The target is an Immunity protein 40 domain-containing protein from Bacteroidaceae.

Target sequence: MDSVFNLNGLGINNVAYSKCEALRMIGCFEEQGIPVLGGDVFLLKDNIPSLTYDNWYCDKNPQESDQEYVIRSCKKAYEYVSTYNSADSNKVLFSLVH

Starting minibinder: MSFLLEDDEIDELIEEVLEEIKKNPGKSDLLKKLDDKELERLKGIIRNAIRRAQSAALQGGEGDVKKAVKEQKENIIVMIADLIERLVERKQ

The predicted pose of the binder on its target:
Amino acid sequence: MDSVFNLNGLGINNVAYSKCEALRMIGCFEEQGIPVLGGDVFLLKDNIPSLTYDNWYCDKNPQESDQEYVIRSCKKAYEYVSTYNSADSNKVLFSLVH
Amino acid sequence: MSFLLEDDEIDELIEEVLEEIKKNPGKSDLLKKLDDKELERLKGIIRNAIRRAQSAALQGGEGDVKKAVKEQKENIIVMIADLIERLVERKQ
């Protein structure tokens, strides 16, 4: 399975990543000081991404510093992606909102 | 960041999307088939779409980010209406 898929066929100007690539990207965002605001889960059907109901988001708390938000949001994203359970695990993709 | 949508503004926009979908009787009937957990997940998808539109507006150097995001409401409505139809069909 490819590691990155475009979502243009769904009208979404973003890409979706395989699990391994999503985890790598979250790590890169954290190192760069970029928070992950949320993400959506897709399934490949005939090599075409299809949006599911599954998603997560992480809003900044009022008293949280920017750096604290980066750490917490990337940790939540990493935990969500790493523990995501699906019968078709090799067909699961994740988009990241950053 | 006061020039970005606040959480209550995002919540309001989410409800506006759902209210527009409800104006179509066929789509309104599909929404009623969702349980509370599914509805909350659907709202999460709308929230992420709004946040994605906001990020794109910022990257594009938009002078009025909130306005640019609100202009994407119709695209979000179309996407969500299509998603509801597919996911309700999966329940058969």

All structures and binding outcomes here come from computed models of the complex, not from measurements.

Does the N48L/R90F variant enhance binding to the target? No, predicted binding falls sharply. The binder's N48 hydrogen-bonds to the target's D40 and to the backbone of G39 and W56, which a leucine side chain cannot do. R90F removes a positive charge near the target's K45. With both changes, the binder has no reliable placement. The lost hydrogen bonds are a plausible cause, and the starting design remains the baseline.

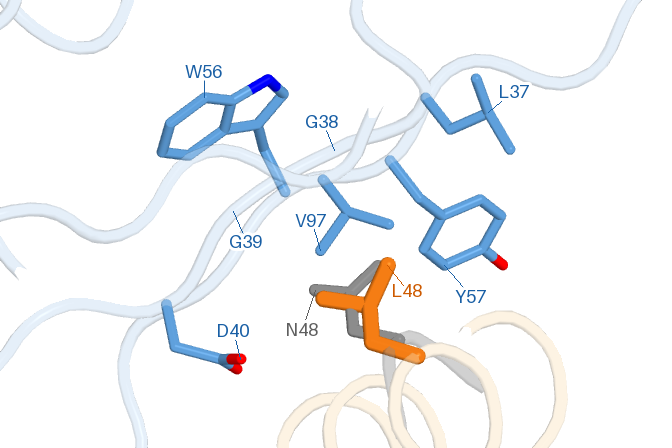
N48L, with the old side chain in gray, the new one in orange, and target residues including G39, D40 and W56 in blue. In every panel, a dashed line is a polar contact in that particular model; only those that persist from model to model count as bonds in the text.

Do I45M, R52Q, M79L and L83I improve complementarity at the interface? No, modelled binding is about the same. Binder position 52 trades a salt bridge with the target's D40 for hydrogen bonds to N14 and the N13 backbone. The three hydrophobic replacements keep their target partners, with M45 adding L51 and I83 adding Y53. None is carried forward.

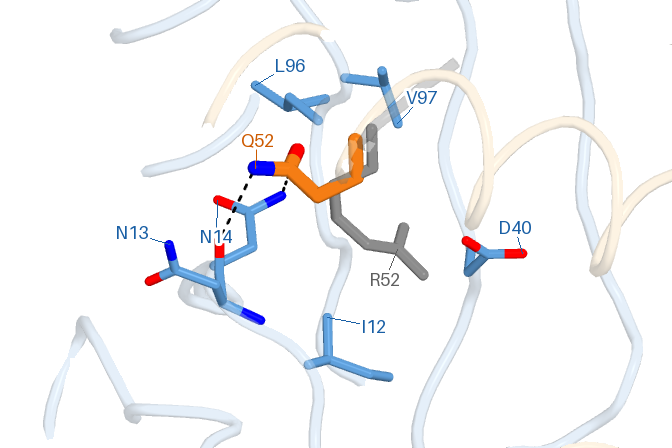
R52Q beside the target's N13, N14 and D40.

If you tried R52Q with R90D, what would you anticipate? A predicted improvement, which makes this the new baseline. The binder's Q52 again hydrogen-bonds to the target's N13 and N14. D90 makes no lasting contact, but it replaces a positive charge near the target's K45. Relief of that repulsion may help, though neither substitution can be credited alone.

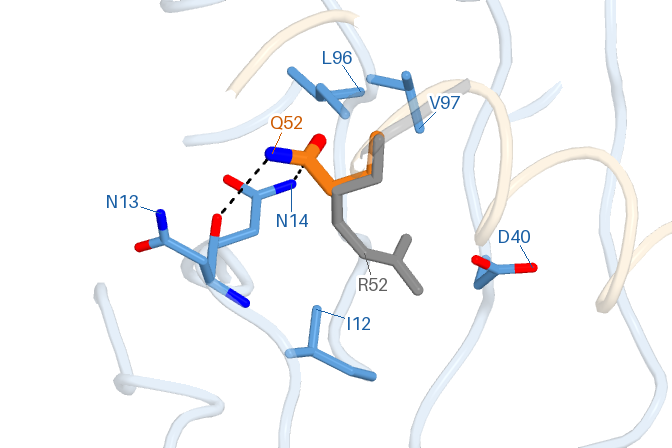
R52Q with the target's I12, N13, N14 and D40.

What verdict would you give R51Q with L87I? Unfavourable; predicted binding goes down. Glutamine at binder position 51 still rests against the target's L37 but, being neutral, loses the salt bridge to D59. Isoleucine at 87 preserves contact with the target's Y53, so the missing charge pair is the likelier explanation.

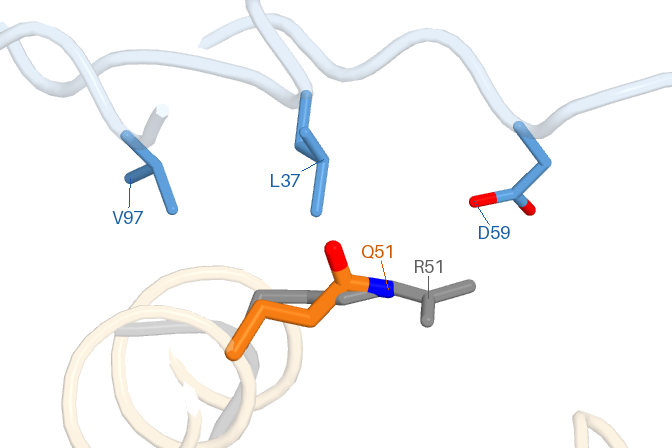
R51Q near the target's L37, D59 and V97.

Does the R47N/R51M variant strengthen binding? No, it greatly weakens it in the model. Both binder arginines form salt bridges with the target's D59, and both bridges disappear. M51 keeps contact with the target's L37, while the short N47 only grazes Y57. A new salt bridge from the binder's D90 to the target's K45 does not make up the difference, suggesting that D59 needs positive partners.

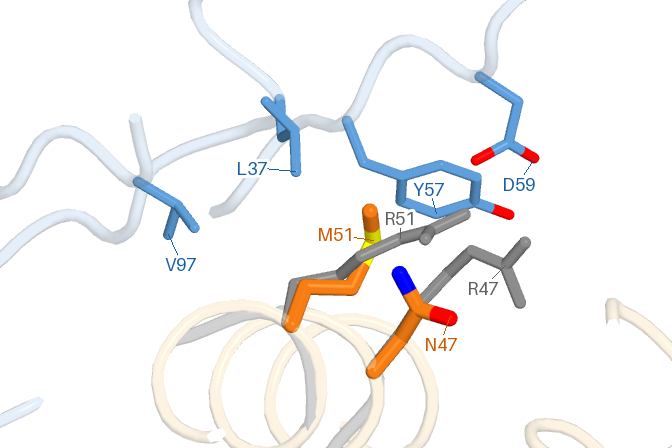
R51M and R47N around the target's L37, Y57 and D59.

Do R41L and I45Y make the surfaces fit better? No, computed binding is much worse. The binder's L41 loses a salt bridge to the target's D54 but retains contact with Y53 and a backbone hydrogen bond to N55. Position 45 shifts from the target's Y53 and N55 to D40 and L51, and the binder's Q52 loses its bond to N13. Tyrosine may be too bulky here, although the pair leaves that uncertain.

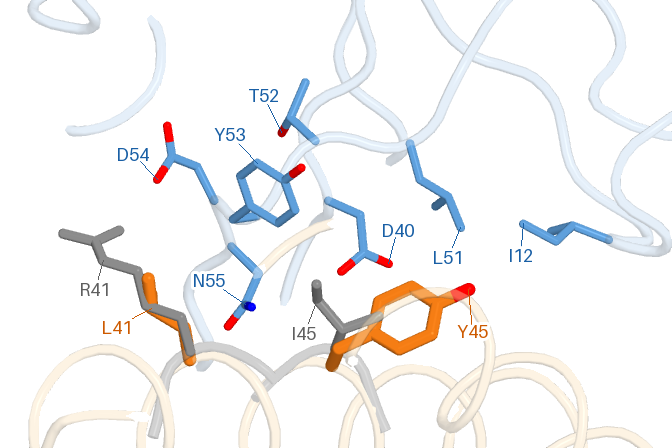
I45Y and R41L with the target's D40, L51, Y53, D54 and N55.

What would you expect from L34E together with N48Y? A steep predicted decline, with no dependable bound arrangement. The binder's L34 only brushes the target's Y53, whereas N48 makes several hydrogen bonds. A large aromatic ring probably cannot reproduce the geometry of that small amide, and both designs that replace it have now fared badly.

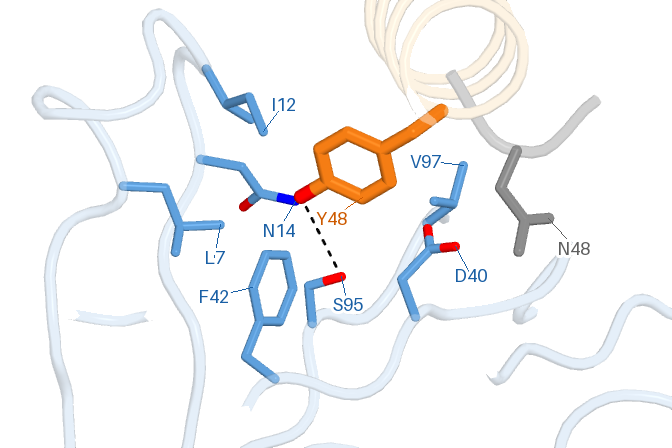
N48Y among target residues including I12, D40, F42 and V97.

How would you judge L34F, G44K, A56Y and M79F together? Strongly unfavourable; the prediction no longer settles on a convincing complex. In the baseline, the binder's L34, G44 and A56 make only glancing contacts, and M79 lies against the target's I12. Every replacement adds bulk, so crowding is plausible, but no single culprit can be identified.

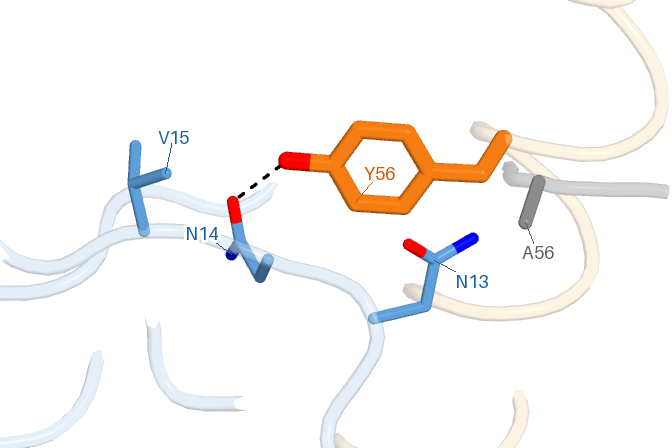
A56Y beside the target's N13, N14 and V15.

Does the L34M/I84D variant enhance binding? No, it reduces predicted binding. Both new side chains engage the target's Y53, M34 through packing and D84 through a hydrogen bond. Elsewhere, the binder's I45 loses contact with the target's N55, and its R86 loses a hydrogen bond to the L51 backbone. Those losses may outweigh the gains.

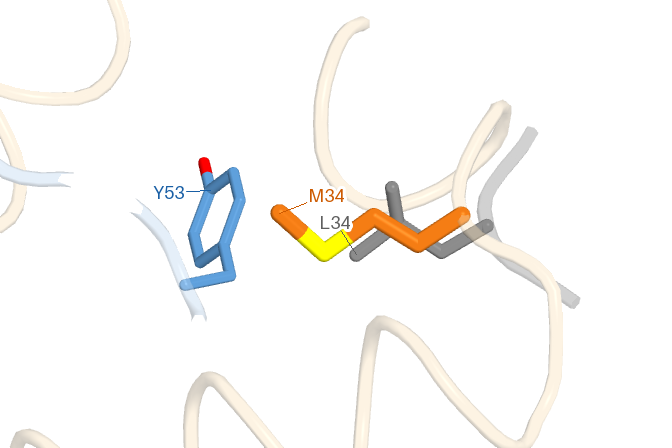
L34M next to the target's Y53.

Do E38L and G44S improve complementarity? No, modelled binding worsens greatly. The binder's L38 still meets the target's Y53, while S44 hydrogen-bonds to N55 and presses against Y57. However, the binder's R47 loses contact with Y57, and N48 with the target's G38. Even a small side chain in place of glycine may displace these neighbours.

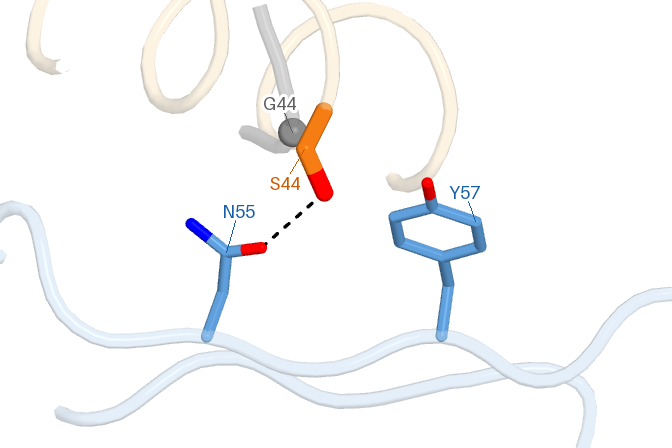
G44S with the target's N55 and Y57.

If you tried L87R alone, what would you anticipate? An improvement in predicted binding, so it joins the baseline. Arginine keeps leucine's contact with the target's Y53, and the binder's I45 gains contact with the target's L51. Arginine's long chain and flat, charged tip can lie against an aromatic ring while remaining exposed to water, which may suit this spot.

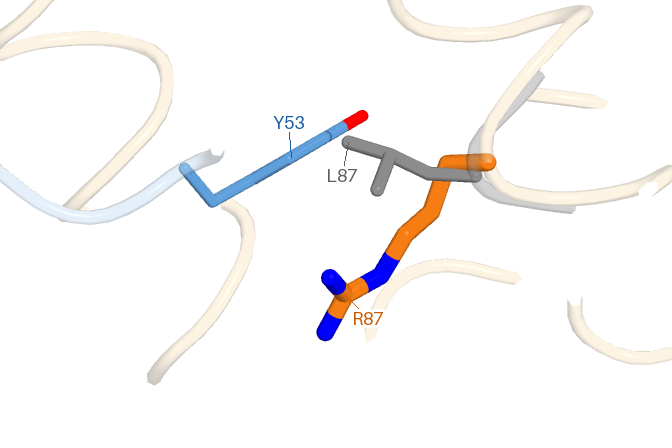
L87R beside the target's Y53.

What verdict would you give E38L by itself? Neutral; computed binding is essentially flat, and the baseline keeps E38. Either side chain sits against the target's Y53, so the charge seems dispensable. This points to G44S as the trouble in the earlier pair, although the baseline has since changed.

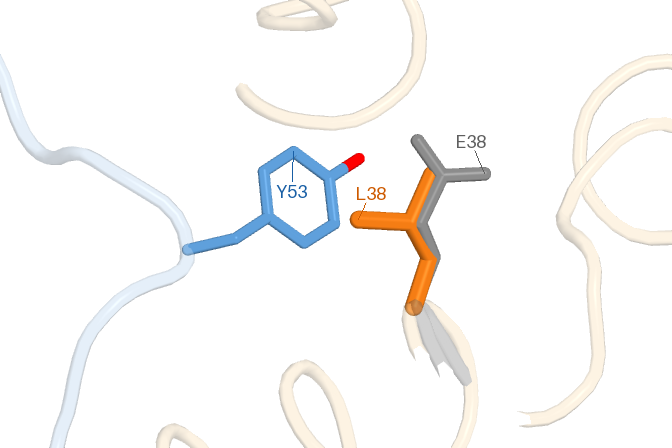
E38L next to the target's Y53.

Does the Q52Y variant enhance binding? No, predicted binding drops a long way. Tyrosine keeps contact with the target's N14 and V97, but its hydrogen bonds go to D40 and S95 instead of N14 and the N13 backbone. The binder's I45 also loses the target's L51. Glutamine's amide appears better matched to this target loop than a hydroxyl on a rigid ring.

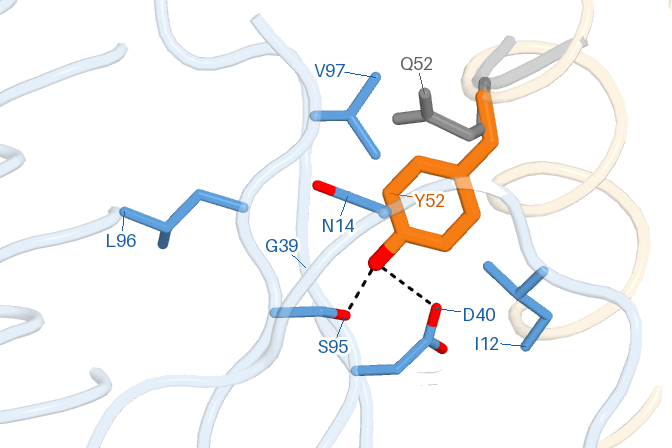
Q52Y among the target's N14, D40, S95 and V97.

Do M1S and R41K improve the fit to the target? Yes, modelled binding improves, and both are carried forward. The binder's K41 preserves the contact with the target's Y53, the salt bridge to D54 and the backbone hydrogen bond to N55. Position 1 has no stable target contact either way, and the binder's L34 and I45 lose some packing. The contacts do not explain the gain.

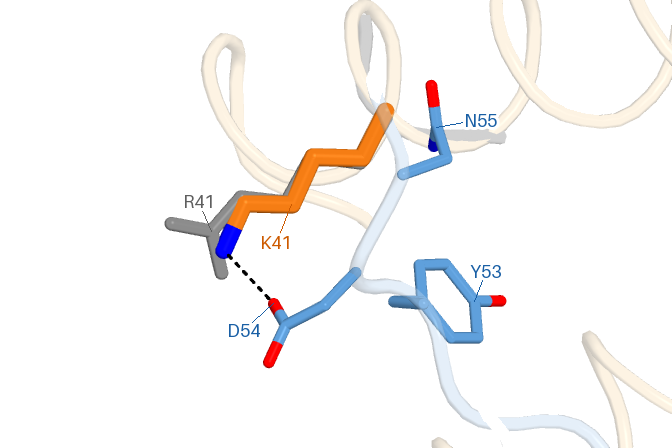
R41K with the target's Y53, D54 and N55.

What would you expect from I45M with Q59R? A large predicted decline. The binder's M45 adds contact with the target's L51, R59 hydrogen-bonds to the H98 backbone, and D90 pairs with the target's K45. Meanwhile, the binder's Q52, A56 and L83 lose their packing against V97, N13 and Y53, respectively. The local gains may come at the expense of the wider fit.

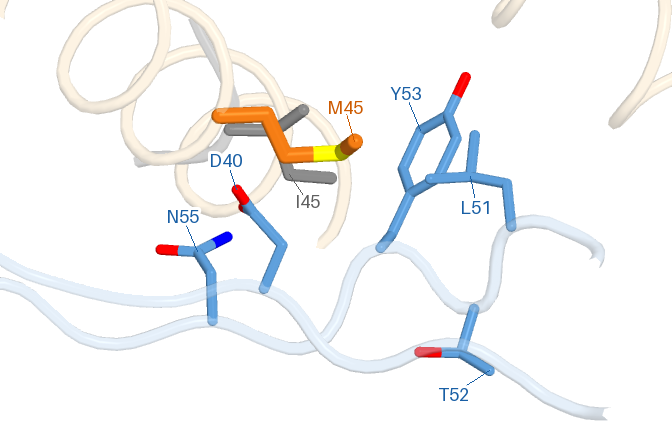
I45M near the target's L51, Y53 and N55.

How would you rate L4M? Neutral; predicted binding hardly moves, and the substitution is not kept. Neither side chain at this binder loop position touches the target consistently. Elsewhere, the binder's L34 gains contact with the target's Y53 while Q52 loses V97, with no clear net effect.

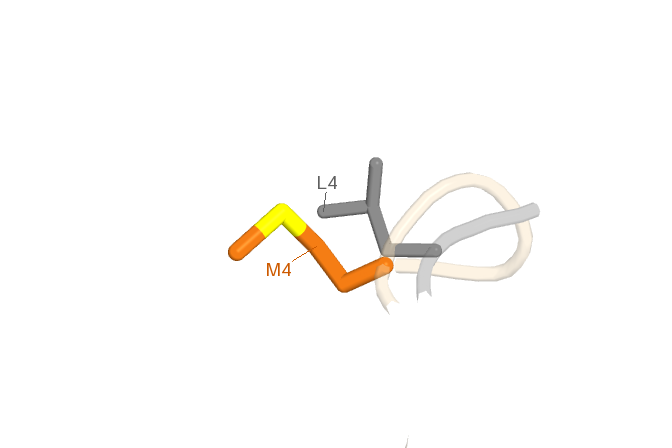
L4M, with no target residue close enough to be drawn.

Does the I45M/A56E variant strengthen binding? No, computed binding is far weaker. The binder's M45 gains the target's L51 but loses N55. E56 hydrogen-bonds to the target's N13, while the binder's Q52 loses its hold on both N13 and N14. New contacts with the target's G9 and L10 do not compensate. Glutamate may disrupt Q52's bonding, though I45M could also contribute.

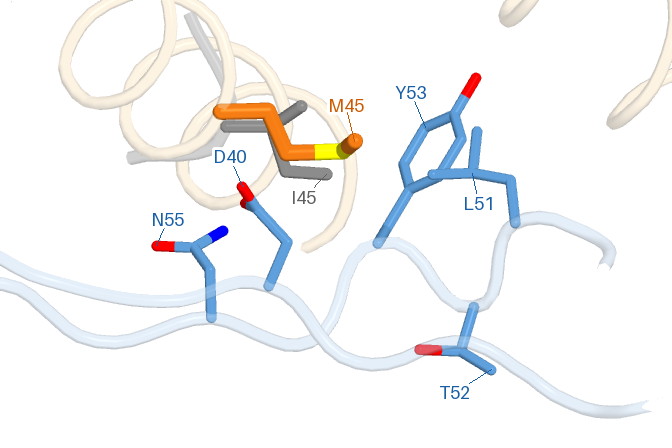
I45M with the target's D40, L51, Y53 and N55.

Do K41L and N48L improve complementarity? No, predicted binding worsens severely. The binder's L41 gives up the salt bridge to the target's D54. L48 fits against the target's G38, G39, N55 and V97 but makes none of asparagine's hydrogen bonds. Covering polar groups without bonding to them is costly, which would fit the poor showing of every design that replaces N48.

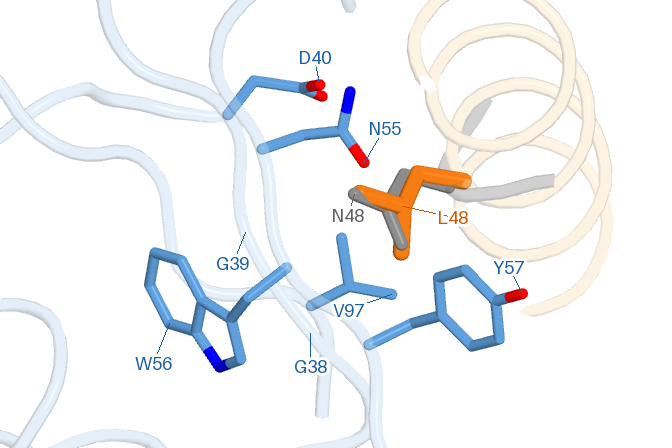
N48L among the target's G38, G39, D40, W56 and V97.

If you combined S2P, L39M, K41L and Q59R, what would you anticipate? A predicted improvement, and all four are kept. The binder's P2 and M39 make no persistent target contact, and R59 only skims the target's H98. L41 loses the salt bridge to the target's D54 while retaining its Y53 and N55 contacts. These contacts do not account for the gain, but they suggest that I45Y and N48L were the main liabilities in the earlier designs containing L41.

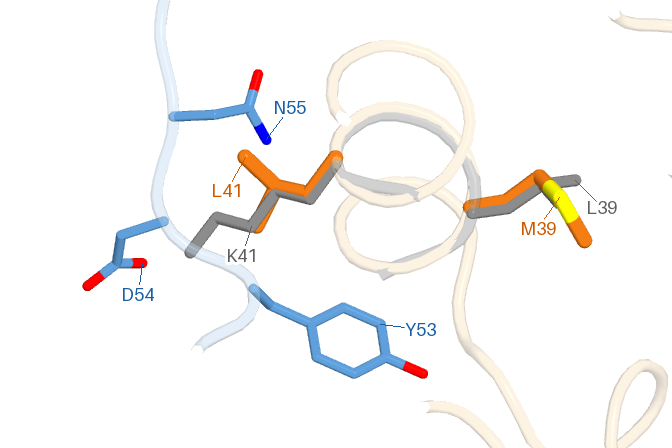
K41L and L39M with the target's Y53, D54 and N55.

That design is the best overall, with a confidently modelled interface and far better predicted binding than the start. It carries M1S, S2P, L39M, R41L, R52Q, Q59R, L87R and R90D.

Final sequence: SPFLLEDDEIDELIEEVLEEIKKNPGKSDLLKKLDDKEMELLKGIIRNAIRQAQSAALRGGEGDVKKAVKEQKENIIVMIADLIERRVEDKQ

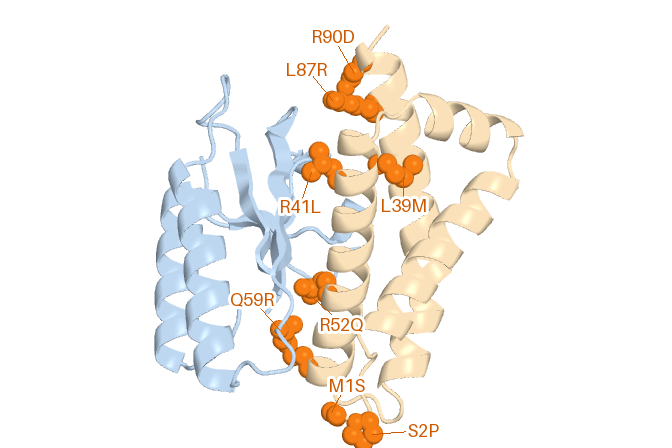
The whole final complex, with the target in pale blue, the binder in pale orange, and side chains that differ from the start as orange spheres.

So what does this target want from a binder? The predictions favour a set of precise polar contacts on the binder's third helix. Asparagine at 48 bonds to the target's D40 and the backbone of G39 and W56. Arginines at 47 and 51 pair with the target's D59, and glutamine at 52 bonds to its N13 and N14.

Around the target's L51 and Y53, the models favour packing from the third and fourth helices: isoleucine at binder position 45, hydrophobic side chains at 79 and 83, and arginine over leucine at 87. Positions 38 and 41 also touch Y53 but do not appear to need a charge. The better designs have aspartate instead of arginine at 90, removing a positive charge near the target's K45.

The predictions argue against replacing the binder's N48, removing the arginines that face D59, or putting tyrosine at 52. Less certainly, because these substitutions come in combinations, they favour keeping G44 and A56 small and avoiding an aromatic ring at 45. Several designs gain a hydrogen bond and still lose predicted binding, so any new contact has to be weighed against the ones it displaces.